The target is ribonuclease VapC from a Candidatus Woesearchaeota archaeon.

Target sequence: MILTLDTSILIDLEQAIPETIEKLKRLSELHHSPAHITFISYFEFYFGITGRSPKNYQKAYEFLQKFPVLQPTKRTAEILAKIKKEHEQKGQTLPLADLLIVSQVQEHNLLLVTKDKDFQIFDYIPKVIL

Starting antibody Fv, with heavy and light chains each numbered sequentially: VH: QVQLKESGPGLVAPSQSLSITCTVSGLSLDDYYMNWVRQPPGKGLEWLGMILNDGYISYNSTLKSRLSISKDNSKSQIFLKMNSLQTIDDARYYCVRSNQVLPGLDYWGQGTLVTVSA VL: QAVVTQESALTTSPGETVTLTCRSSTGADPLFFFANWVQEKPDHLFTGLIGATSYRLPGVPARFSGSLIGDKAALTITGAQTEDEAIYFCALLYNNQWVFGGGTKLTVL

Predicted starting complex, target first:
């Protein structure tokens, strides 16, 4: 399966957190797959670095550029609308950012890798919560 | 069936501009990235640039000052323009398909030979 | 500029298993590079084999497989055939830029 990472994983990779790196290497070897990032995950990481010193910004920016970014499409939006409606019918109001991540995961049959346990609610997508 | 066909001038005078058209069938340019790649005679491959499905363009950084890539979705065509040609630009020029999810240079045109006459 | 390194030449025999490798000069972690494998045959016939490091493209024989081995991308031909004699290019995707390796000439004797 092709991996996609969220912002929680990107932060750990930038900080070189050994446990996260080891787990991701095992996943990459198991799936023989590098990682994409979703459009919103790119935004969240980029927003978090804009306040850094120029040197630290440049280093973090170069790190971020290593990942291919999955761009939203009309199909992404149609899936998002469907998912949002289905969860609302269950009485669940979920962050739009999380729903957009899930929409791209479903659209492209990806494996989501995250540290955010809130993704447990999306039992219809493949995921690994670290 | 996906098909990519390059059409170019064949022969170009030194210091002139190159224009190549890639005509695409069997796919929508809204769904794919399109790449330009060249192979000089007897040498390896050099990526020139790509145009993403949304129109964003990435160029080979060493050549970007001489390159222009564009597309026309209504005609299913991708265009390469290169300025200030020299004999080192002799090559077969290919258009090549890829996409954002399963990045693969999976469909290649036949290529068009470009010779810069000295 | 990243440099992509491949073996310049390999020799194998029909029925043997051979592995070609592809590495970035920057020592990039396998998480960061998407590898593509392309076959060149005479006369300038290019065929995509593997995309997204391990995805066999449609119509590609099952003897071709892509994988990660340590810090390298690998193309494995399980049971090489004489028709597999070709030049094999690896391409790595970084920062929305493809960088090709120099190609591996595979000889099947």
């Amino acid at each position: 399966m092709i991996l996609t990472l969220d912002t929680s994983i990107l932060i750990d990779l930038e900080q070189a957190i050994p446990e996260t790196i080891e787990k991701l290497k095992r996943l990459s070897e198991l799936h023989h797959s590098p990682a994409h990032i979703t459009f919103i995950s790119y935004f969240e990481f980029y927003f978090g670095i804009t306040g850094r010193s120029p040197k630290n910004y440049q280093k973090a920016y170069e790190f971020l550029q290593k990942f291919p970014v999955l761009q939203p499409t009309k199909r992404t939006a149609e899936i998002l609308a469907k998912i949002k409606k289905e969860h609302e019918q269950k009485g669940q109001t979920l962050p739009l950012a999380d729903l957009l991540i899930v929409s791209q995961v479903q659209e492209h049959n990806l494996l989501l890798v995250t540290k955010d346990k809130d993704f447990q609610i999306f039992d219809y997508i493949p995921k690994v919560i670290l | 069936q996906v098909q990519l066909k390059e059409s170019g001038p064949g022969l170009v005078a030194p210091s002139q501009s190159l224009s190549i058209t890639c005509t695409v069938s069997g796919l929508s340019l809204d769904d794919y990235y399109m790449n330009w790649v060249r192979q000089p005679p007897g040498k390896g491959l050099e990526w020139l640039g790509m145009i993403l499905n949304d129109g964003y363009i990435s160029y080979n950084s060493t050549l970007k000052s001489r390159l222009s890539i564009s597309k026309d979705n209504s005609k299913s065509q991708i265009f390469l323009k290169m300025n200030s040609l020299q004999t080192i630009d002799d090559a077969r020029y290919y258009c090549v398909r890829s996409n954002q999810v399963l990045p693969g240079l999976d469909y290649w045109g036949q290529g068009t030979l470009v010779t810069v006459s000295a | 500029q990243a440099v992509v390194t491949q073996e310049s030449a390999l020799t194998t025999s029909p029925g043997e298993t051979v592995t070609l490798t592809c590495r970035s000069s920057t020592g990039a972690d396998p998480l960061f590079f998407f590898a593509n494998w392309v076959q060149e045959k005479p006369d300038h016939l290019f065929t995509g084999l593997i995309g997204a490091t391990s995805y066999r493209l449609p119509g590609v024989p099952a003897r071709f497989s892509g994988s990660l081995i340590g810090d390298k991308a690998a193309l494995t031909i399980t049971g090489a055939q004489t028709e597999d004699e070709a030049i094999y290019f690896c391409a790595l995707l970084y920062n929305n830029q493809w960088v090709f390796g120099g190609g591996t000439k595979l000889t099947v004797l």

Every structure and binding effect here is a model prediction, not an experimental finding.

## Round 1: light 33 and 53

Q: The starting design is our template, the best so far. Its light F33 (CDR-L1) grazes target P34, and light T53 (CDR-L2) grazes target H32 and P34. Would F to D at position 33, with T to D at position 53, be a predicted gain or loss for binding?

A: A large loss. The model cannot place the variant reliably. Negative charges may be costly beside a nonpolar proline, though either substitution could be responsible.

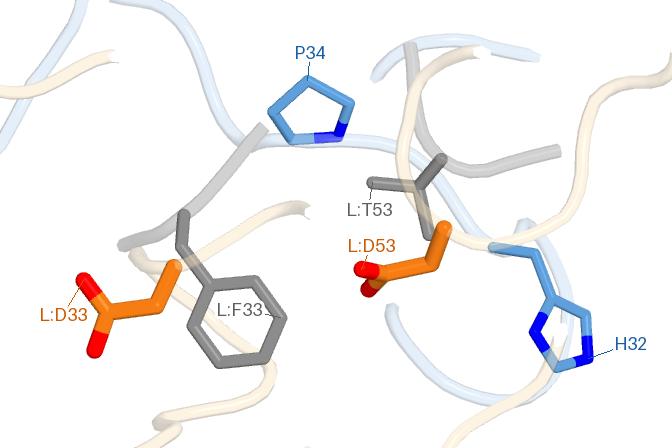
Light F to D at 33 and T to D at 53 near target H32 and P34, with old side chains gray, new ones orange and target residues blue. Here and below, any dashes link polar atoms that lie close in one sampled model; the text goes by what most predictions agree on, which may be fewer bonds.

## Round 2: light 29

Q: Light D29, in CDR-L1, only brushes target K25. Does D to H at position 29 leave predicted binding better or worse than the template's?

A: Neither; it looks about equal. Histidine rests against K25, and heavy Q100 picks up packing with target Q71. The extra contact may just offset losing an acid near a lysine. The template stays.

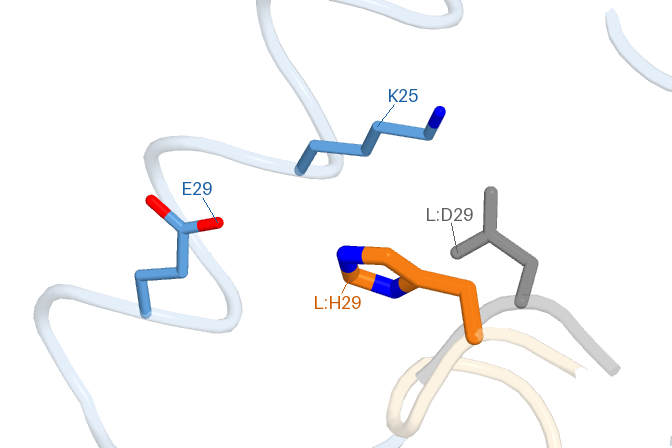
Light D to H at 29, with target K25 and E29.

## Round 3: light 53 and 54

Q: Next to light T53, light S54 lies against target H32 and hydrogen-bonds to its backbone. Does T to S at position 53, with S to K at position 54, strengthen or weaken the modelled complex?

A: It weakens it sharply, leaving no dependable pose. A long, charged lysine may not fit where serine meets the target's backbone, but the lost threonine methyl could matter too.

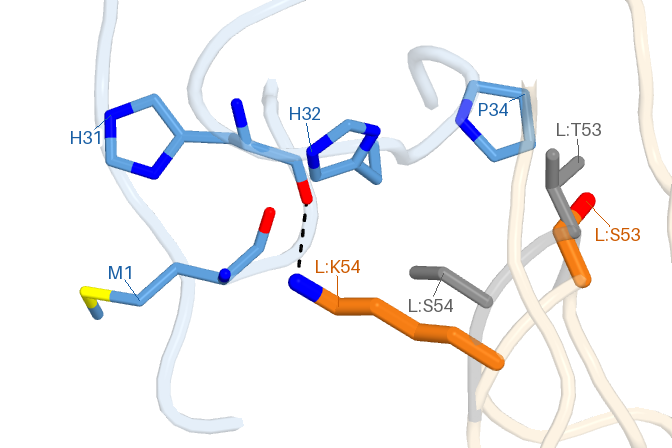
Light T to S at 53 and S to K at 54, with target M1, H31, H32 and P34.

## Round 4: heavy 53 and light 30

Q: Heavy N53 (CDR-H2) skims target Q71 and T73, while light P30 (CDR-L1) skims target P34. What's the likely effect of N to H at heavy position 53, with P to N at light position 30?

A: Likely a large loss in binding, with the binder's placement uncertain. Such faint contacts explain little. Proline restricts the backbone, so replacing it may loosen CDR-L1.

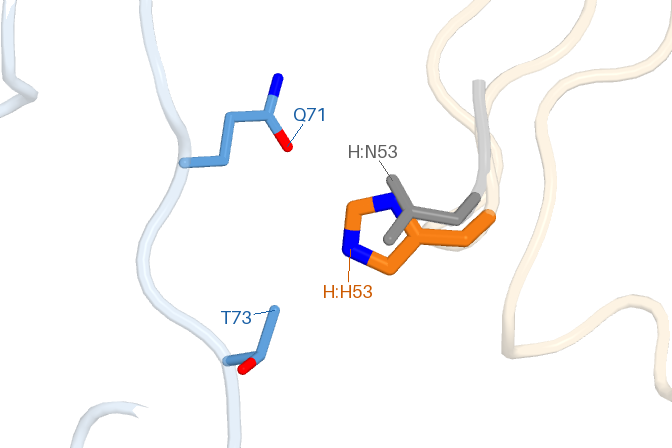
Heavy N to H at 53, laid onto the earlier design's pose, with target Q71 and T73.

## Round 5: heavy 102 and light 35

Q: Heavy L102, in CDR-H3, sits against target I2; light A35 has no consistent target contact. Would L to D at heavy position 102, with A to Y at light position 35, be a predicted gain or loss?

A: A large loss, and no convincing complex emerges. Aspartate is a poor partner for isoleucine, and tyrosine may crowd the antibody's own structure. Either could account for it.

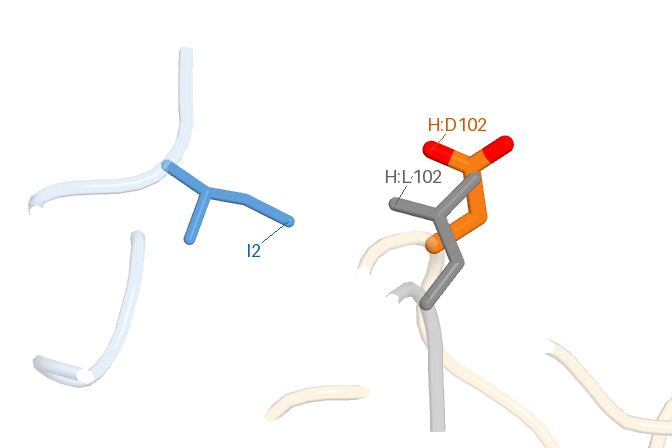
Heavy L to D at 102, with target I2.

## Round 6: light 95

Q: Light N95, in CDR-L3, makes glancing contact with Q65 and K66 on a target helix. Is computed binding better or worse after N to I at position 95?

A: About the same. Isoleucine leans on Q65, while light S54 loses its packing against target H32. A greasy side chain seems to offer little beside these polar residues, and the template is unchanged.

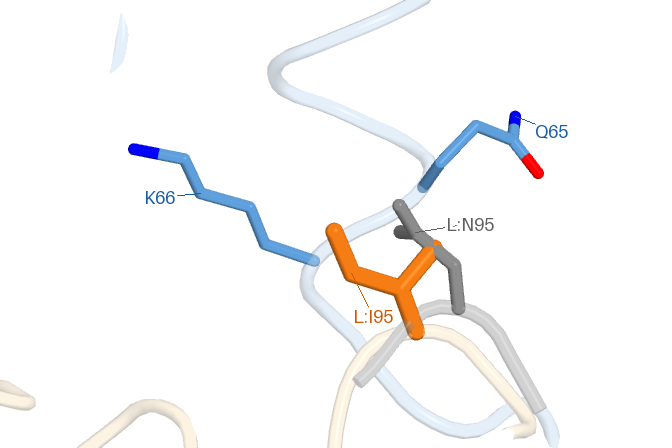
Light N to I at 95, with target Q65 and K66.

## Round 7: light 33 and 54

Q: Light F33 is at the edge of target P34, and light S54 bonds to the backbone of target H32. Does F to M at position 33, with S to N at position 54, strengthen or weaken the predicted complex?

A: It weakens it, and the pose is unreliable. Methionine stays hydrophobic and asparagine stays polar, so shape may matter at one or both sites.

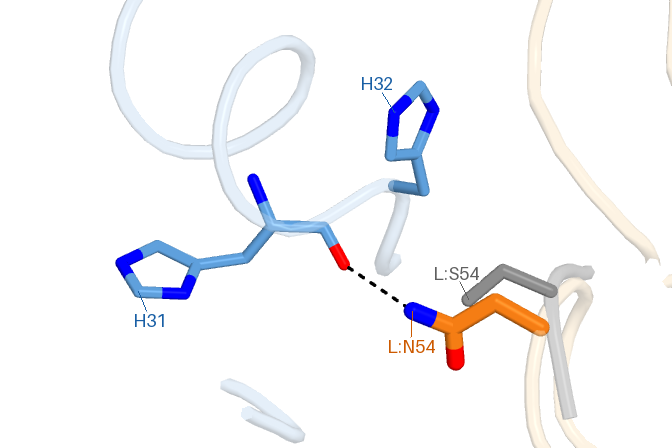
Light S to N at 54, with target H31 and H32.

## Round 8: light 32 and 96

Q: Light F32 (CDR-L1) nestles against target K66 and F67, while light N96 (CDR-L3) makes no lasting target contact. What's the likely effect of F to Y at position 32, with N to K at position 96?

A: Likely a gain in binding. Tyrosine keeps the packing on K66 and F67, lysine hydrogen-bonds to target Q65, and heavy Q100 adds packing with target Q71. Lysine's reach is a plausible reason, although neither substitution is tested alone. Both enter the template.

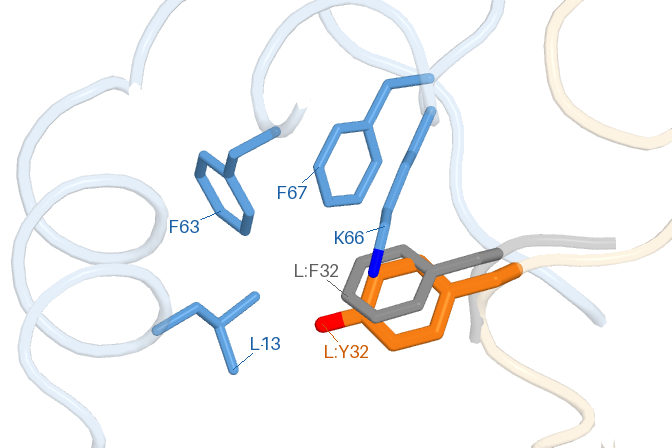
Light F to Y at 32, with target L13, F63, K66 and F67.

## Round 9: heavy 101 and light 53

Q: Heavy V101, in CDR-H3, hydrogen-bonds through its backbone to target H36 and rests on target H108. Light T53 just reaches target H32 and P34. Would V to K at heavy position 101, with T to S at light position 53, be a predicted gain or loss?

A: A large loss, with no trustworthy placement. Lysine's charge may sit badly near the histidines. However, the same serine appears in round 3's loss, so it is also a suspect.

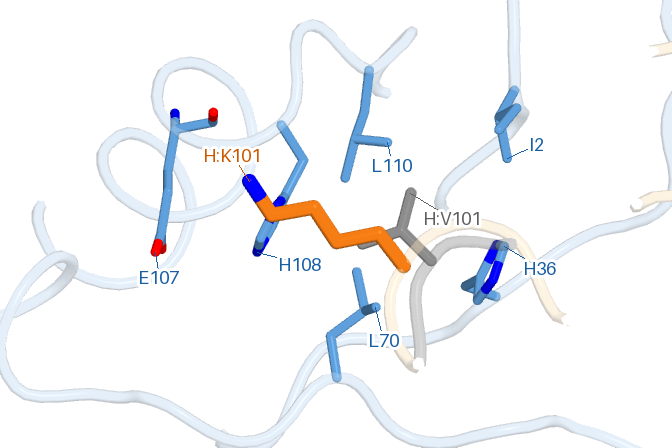
Heavy V to K at 101, laid onto the earlier design's pose, with target I2, H36, L70, E107, H108 and L110.

## Round 10: light 54 and 94

Q: Light S54 holds target H32, and light Y94 (CDR-L3) brushes target K66. Do S to T at position 54 and Y to N at position 94 together leave predicted binding better or worse?

A: Far worse; the model settles on no firm pose. Even threonine's extra methyl may crowd position 54, or the tyrosine ring may support the antibody's loops.

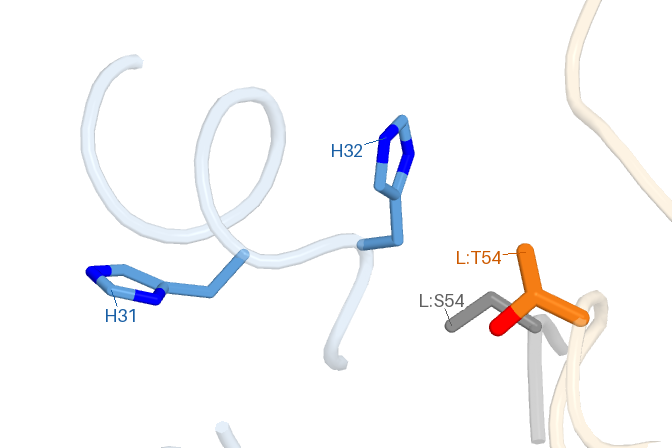
Light S to T at 54, with target H31 and H32.

## Round 11: heavy 102 and light 54

Q: Heavy L102 touches target I2, and light S54 sits against target H32. Does L to V at heavy position 102, with S to R at light position 54, strengthen or weaken the computed complex?

A: It weakens it greatly, and the docking is again uncertain. Valine shortens a hydrophobic side chain, while arginine adds bulk and charge. Every replacement for S54 is larger and accompanies a loss, which suggests tight space, but each has a partner substitution.

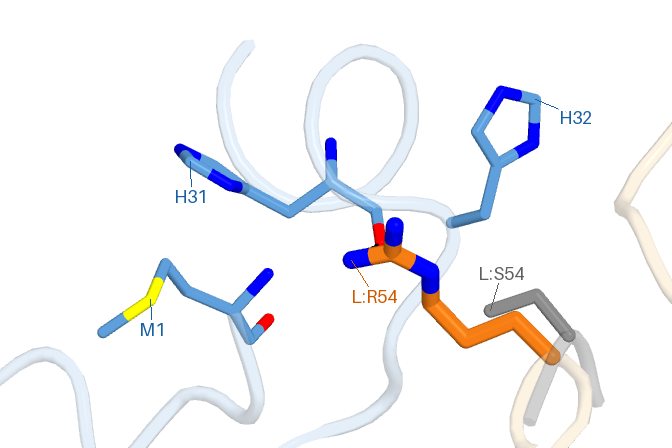
Light S to R at 54, with target M1, H31 and H32.

## Round 12: heavy 101

Q: Heavy V101 contacts target H36 and H108. What's the likely effect of V to Q at position 101 alone?

A: Likely no real change. Glutamine leaves those histidines, packs against target L70 and Q71, and hydrogen-bonds to the Q71 backbone, all contacts that heavy Q100 gives up. Heavy P103 now meets target P68. CDR-H3 appears to shift so that one glutamine does the other's job. The template keeps valine.

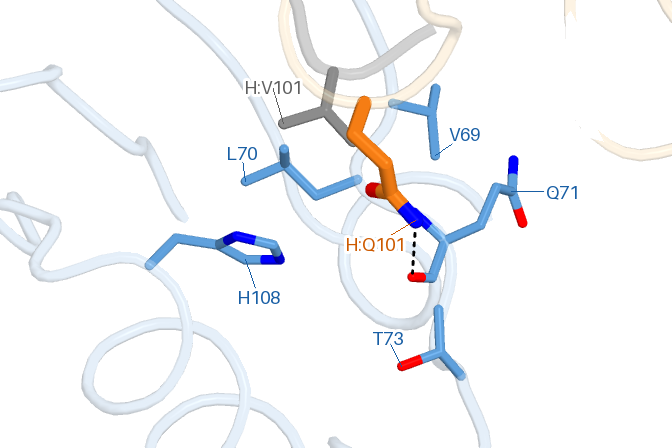
Heavy V to Q at 101, with the old binder laid onto the new pose, and target V69, L70, Q71, T73 and H108.

## Round 13: heavy 53 and light 28

Q: Heavy N53 grazes target Q71, and light A28 (CDR-L1) has no regular target contact. Would N to L at heavy position 53, with A to F at light position 28, be a predicted gain or loss?

A: A gain. Leucine packs against Q71, while phenylalanine finds no steady partner on the target. The backbones of light P30 and L31 gain hydrogen bonds to target S28, and light A52 takes over target I2 from heavy L102. Leucine may cover Q71's carbon chain better, or phenylalanine may reshape CDR-L1. Both join the template.

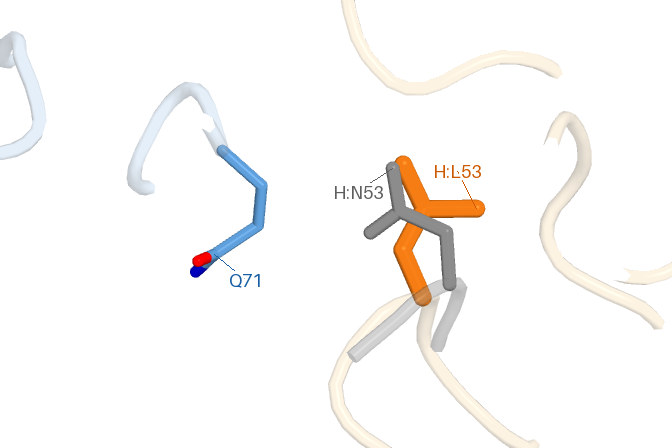
Heavy N to L at 53, with target Q71.

## Round 14: light 31 and 33

Q: Light L31 tucks against target L24 and A35, and its backbone hydrogen-bonds to target S28 and A35. Light F33 skims target P34. Is modelled binding better or worse with L to F at position 31 and F to I at position 33?

A: Far worse, with no credible pose. A rigid ring may overfill leucine's niche and disturb those backbone bonds. Alternatively, F33 may brace the loop, since every variant replacing it loses ground.

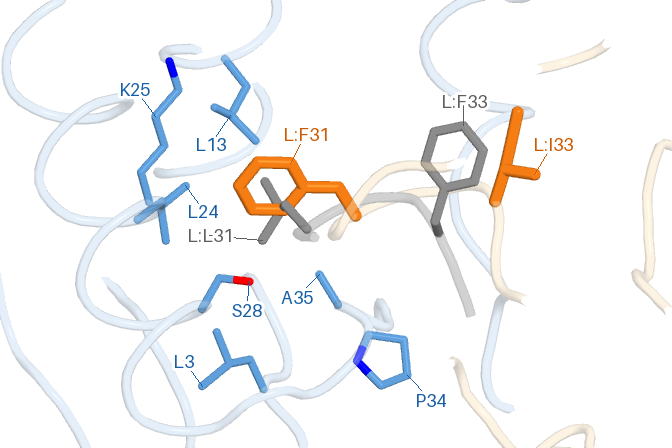
Light L to F at 31 and F to I at 33, with target L3, L13, L24, K25, S28, P34 and A35.

## Round 15: heavy 103

Q: Heavy P103, in CDR-H3, makes only slight contact with target H36. Does P to L at position 103 strengthen or weaken the predicted complex?

A: It strengthens it greatly. Leucine settles onto target P68, light L31 adds packing with target S28, and light A52 with target P34. The longer hydrophobic side chain probably reaches surface that proline leaves uncovered, and a freer backbone may help the binder seat itself. This becomes the template.

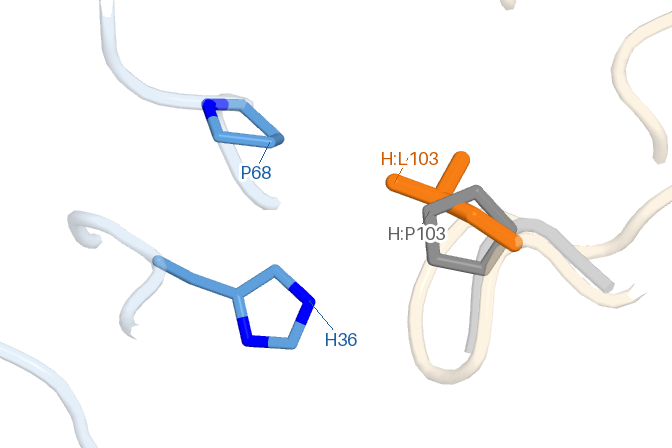
Heavy P to L at 103, with target H36 and P68.

## Round 16: light 55

Q: Light Y55, in CDR-L2, lies against target I2. What's the likely effect of Y to R at position 55?

A: Likely no real change. Arginine also packs on I2, presumably through its carbon chain. Light framework residue S67 gains contact with target H32, while light A52 loses target P34. A ring seems optional here, but the template retains tyrosine.

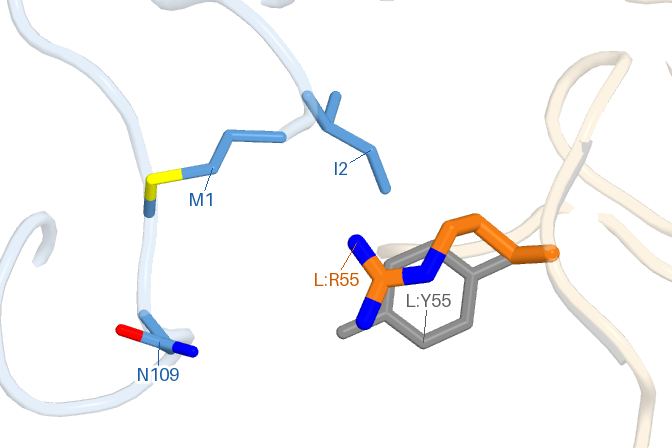
Light Y to R at 55, with target M1, I2 and N109.

## Round 17: light 34

Q: Light F34, in CDR-L1, spans target P34, A35, H36 and P68. Would F to L at position 34 be a predicted gain or loss?

A: A loss. Leucine reaches only P34, and light A52 slips away from that same proline. Hydrophobicity alone seems insufficient: the broad ring probably bridges a patch that leucine cannot. The template keeps phenylalanine.

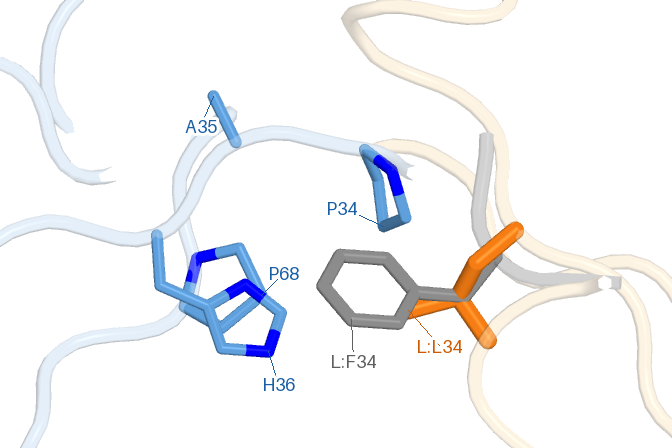
Light F to L at 34, with target P34, A35, H36 and P68.

## What the predictions favor

The best design is the template from round 15, with a confidently modelled interface and far better predicted binding than the start. It carries heavy L53 and L103, and light F28, Y32 and K96.

Final sequence: VH: QVQLKESGPGLVAPSQSLSITCTVSGLSLDDYYMNWVRQPPGKGLEWLGMILLDGYISYNSTLKSRLSISKDNSKSQIFLKMNSLQTIDDARYYCVRSNQVLLGLDYWGQGTLVTVSA VL: QAVVTQESALTTSPGETVTLTCRSSTGFDPLYFFANWVQEKPDHLFTGLIGATSYRLPGVPARFSGSLIGDKAALTITGAQTEDEAIYFCALLYNKQWVFGGGTKLTVL

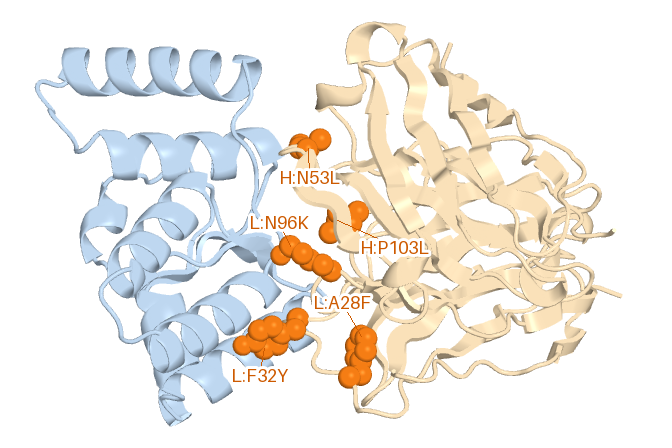
The final complex, with the target pale blue, the binder pale orange and side chains that differ from the start as orange spheres.

The predictions favor hydrophobic cover over target P34 through H36 and P68. Single substitutions give the clearest evidence: leucine beats proline at heavy 103, and phenylalanine beats leucine at light 34.

Around that patch, the modelled interface uses leucine at light 31 against target L24 and A35, with backbone bonds to target S28 and A35, and an aromatic at light 32 against target K66 and F67. Small, polar light S54 and the backbone of light L68 hold target H32. A CDR-H3 glutamine engages target L70 and Q71, while heavy V101 meets target H36 and H108. Heavy L53 beside target Q71 and light K96 beside target Q65 look useful, though each arrives in a pair.

Light 29, 55 and 95 tolerate the alternatives tried, without predicted benefit. The predictions argue against shrinking light F34 and, less certainly because those substitutions are paired, against enlarging light S54, replacing light P30, L31, F33 or T53, or putting charge at heavy 101 or 102. Even a residue that scarcely meets the target may be holding a loop in shape.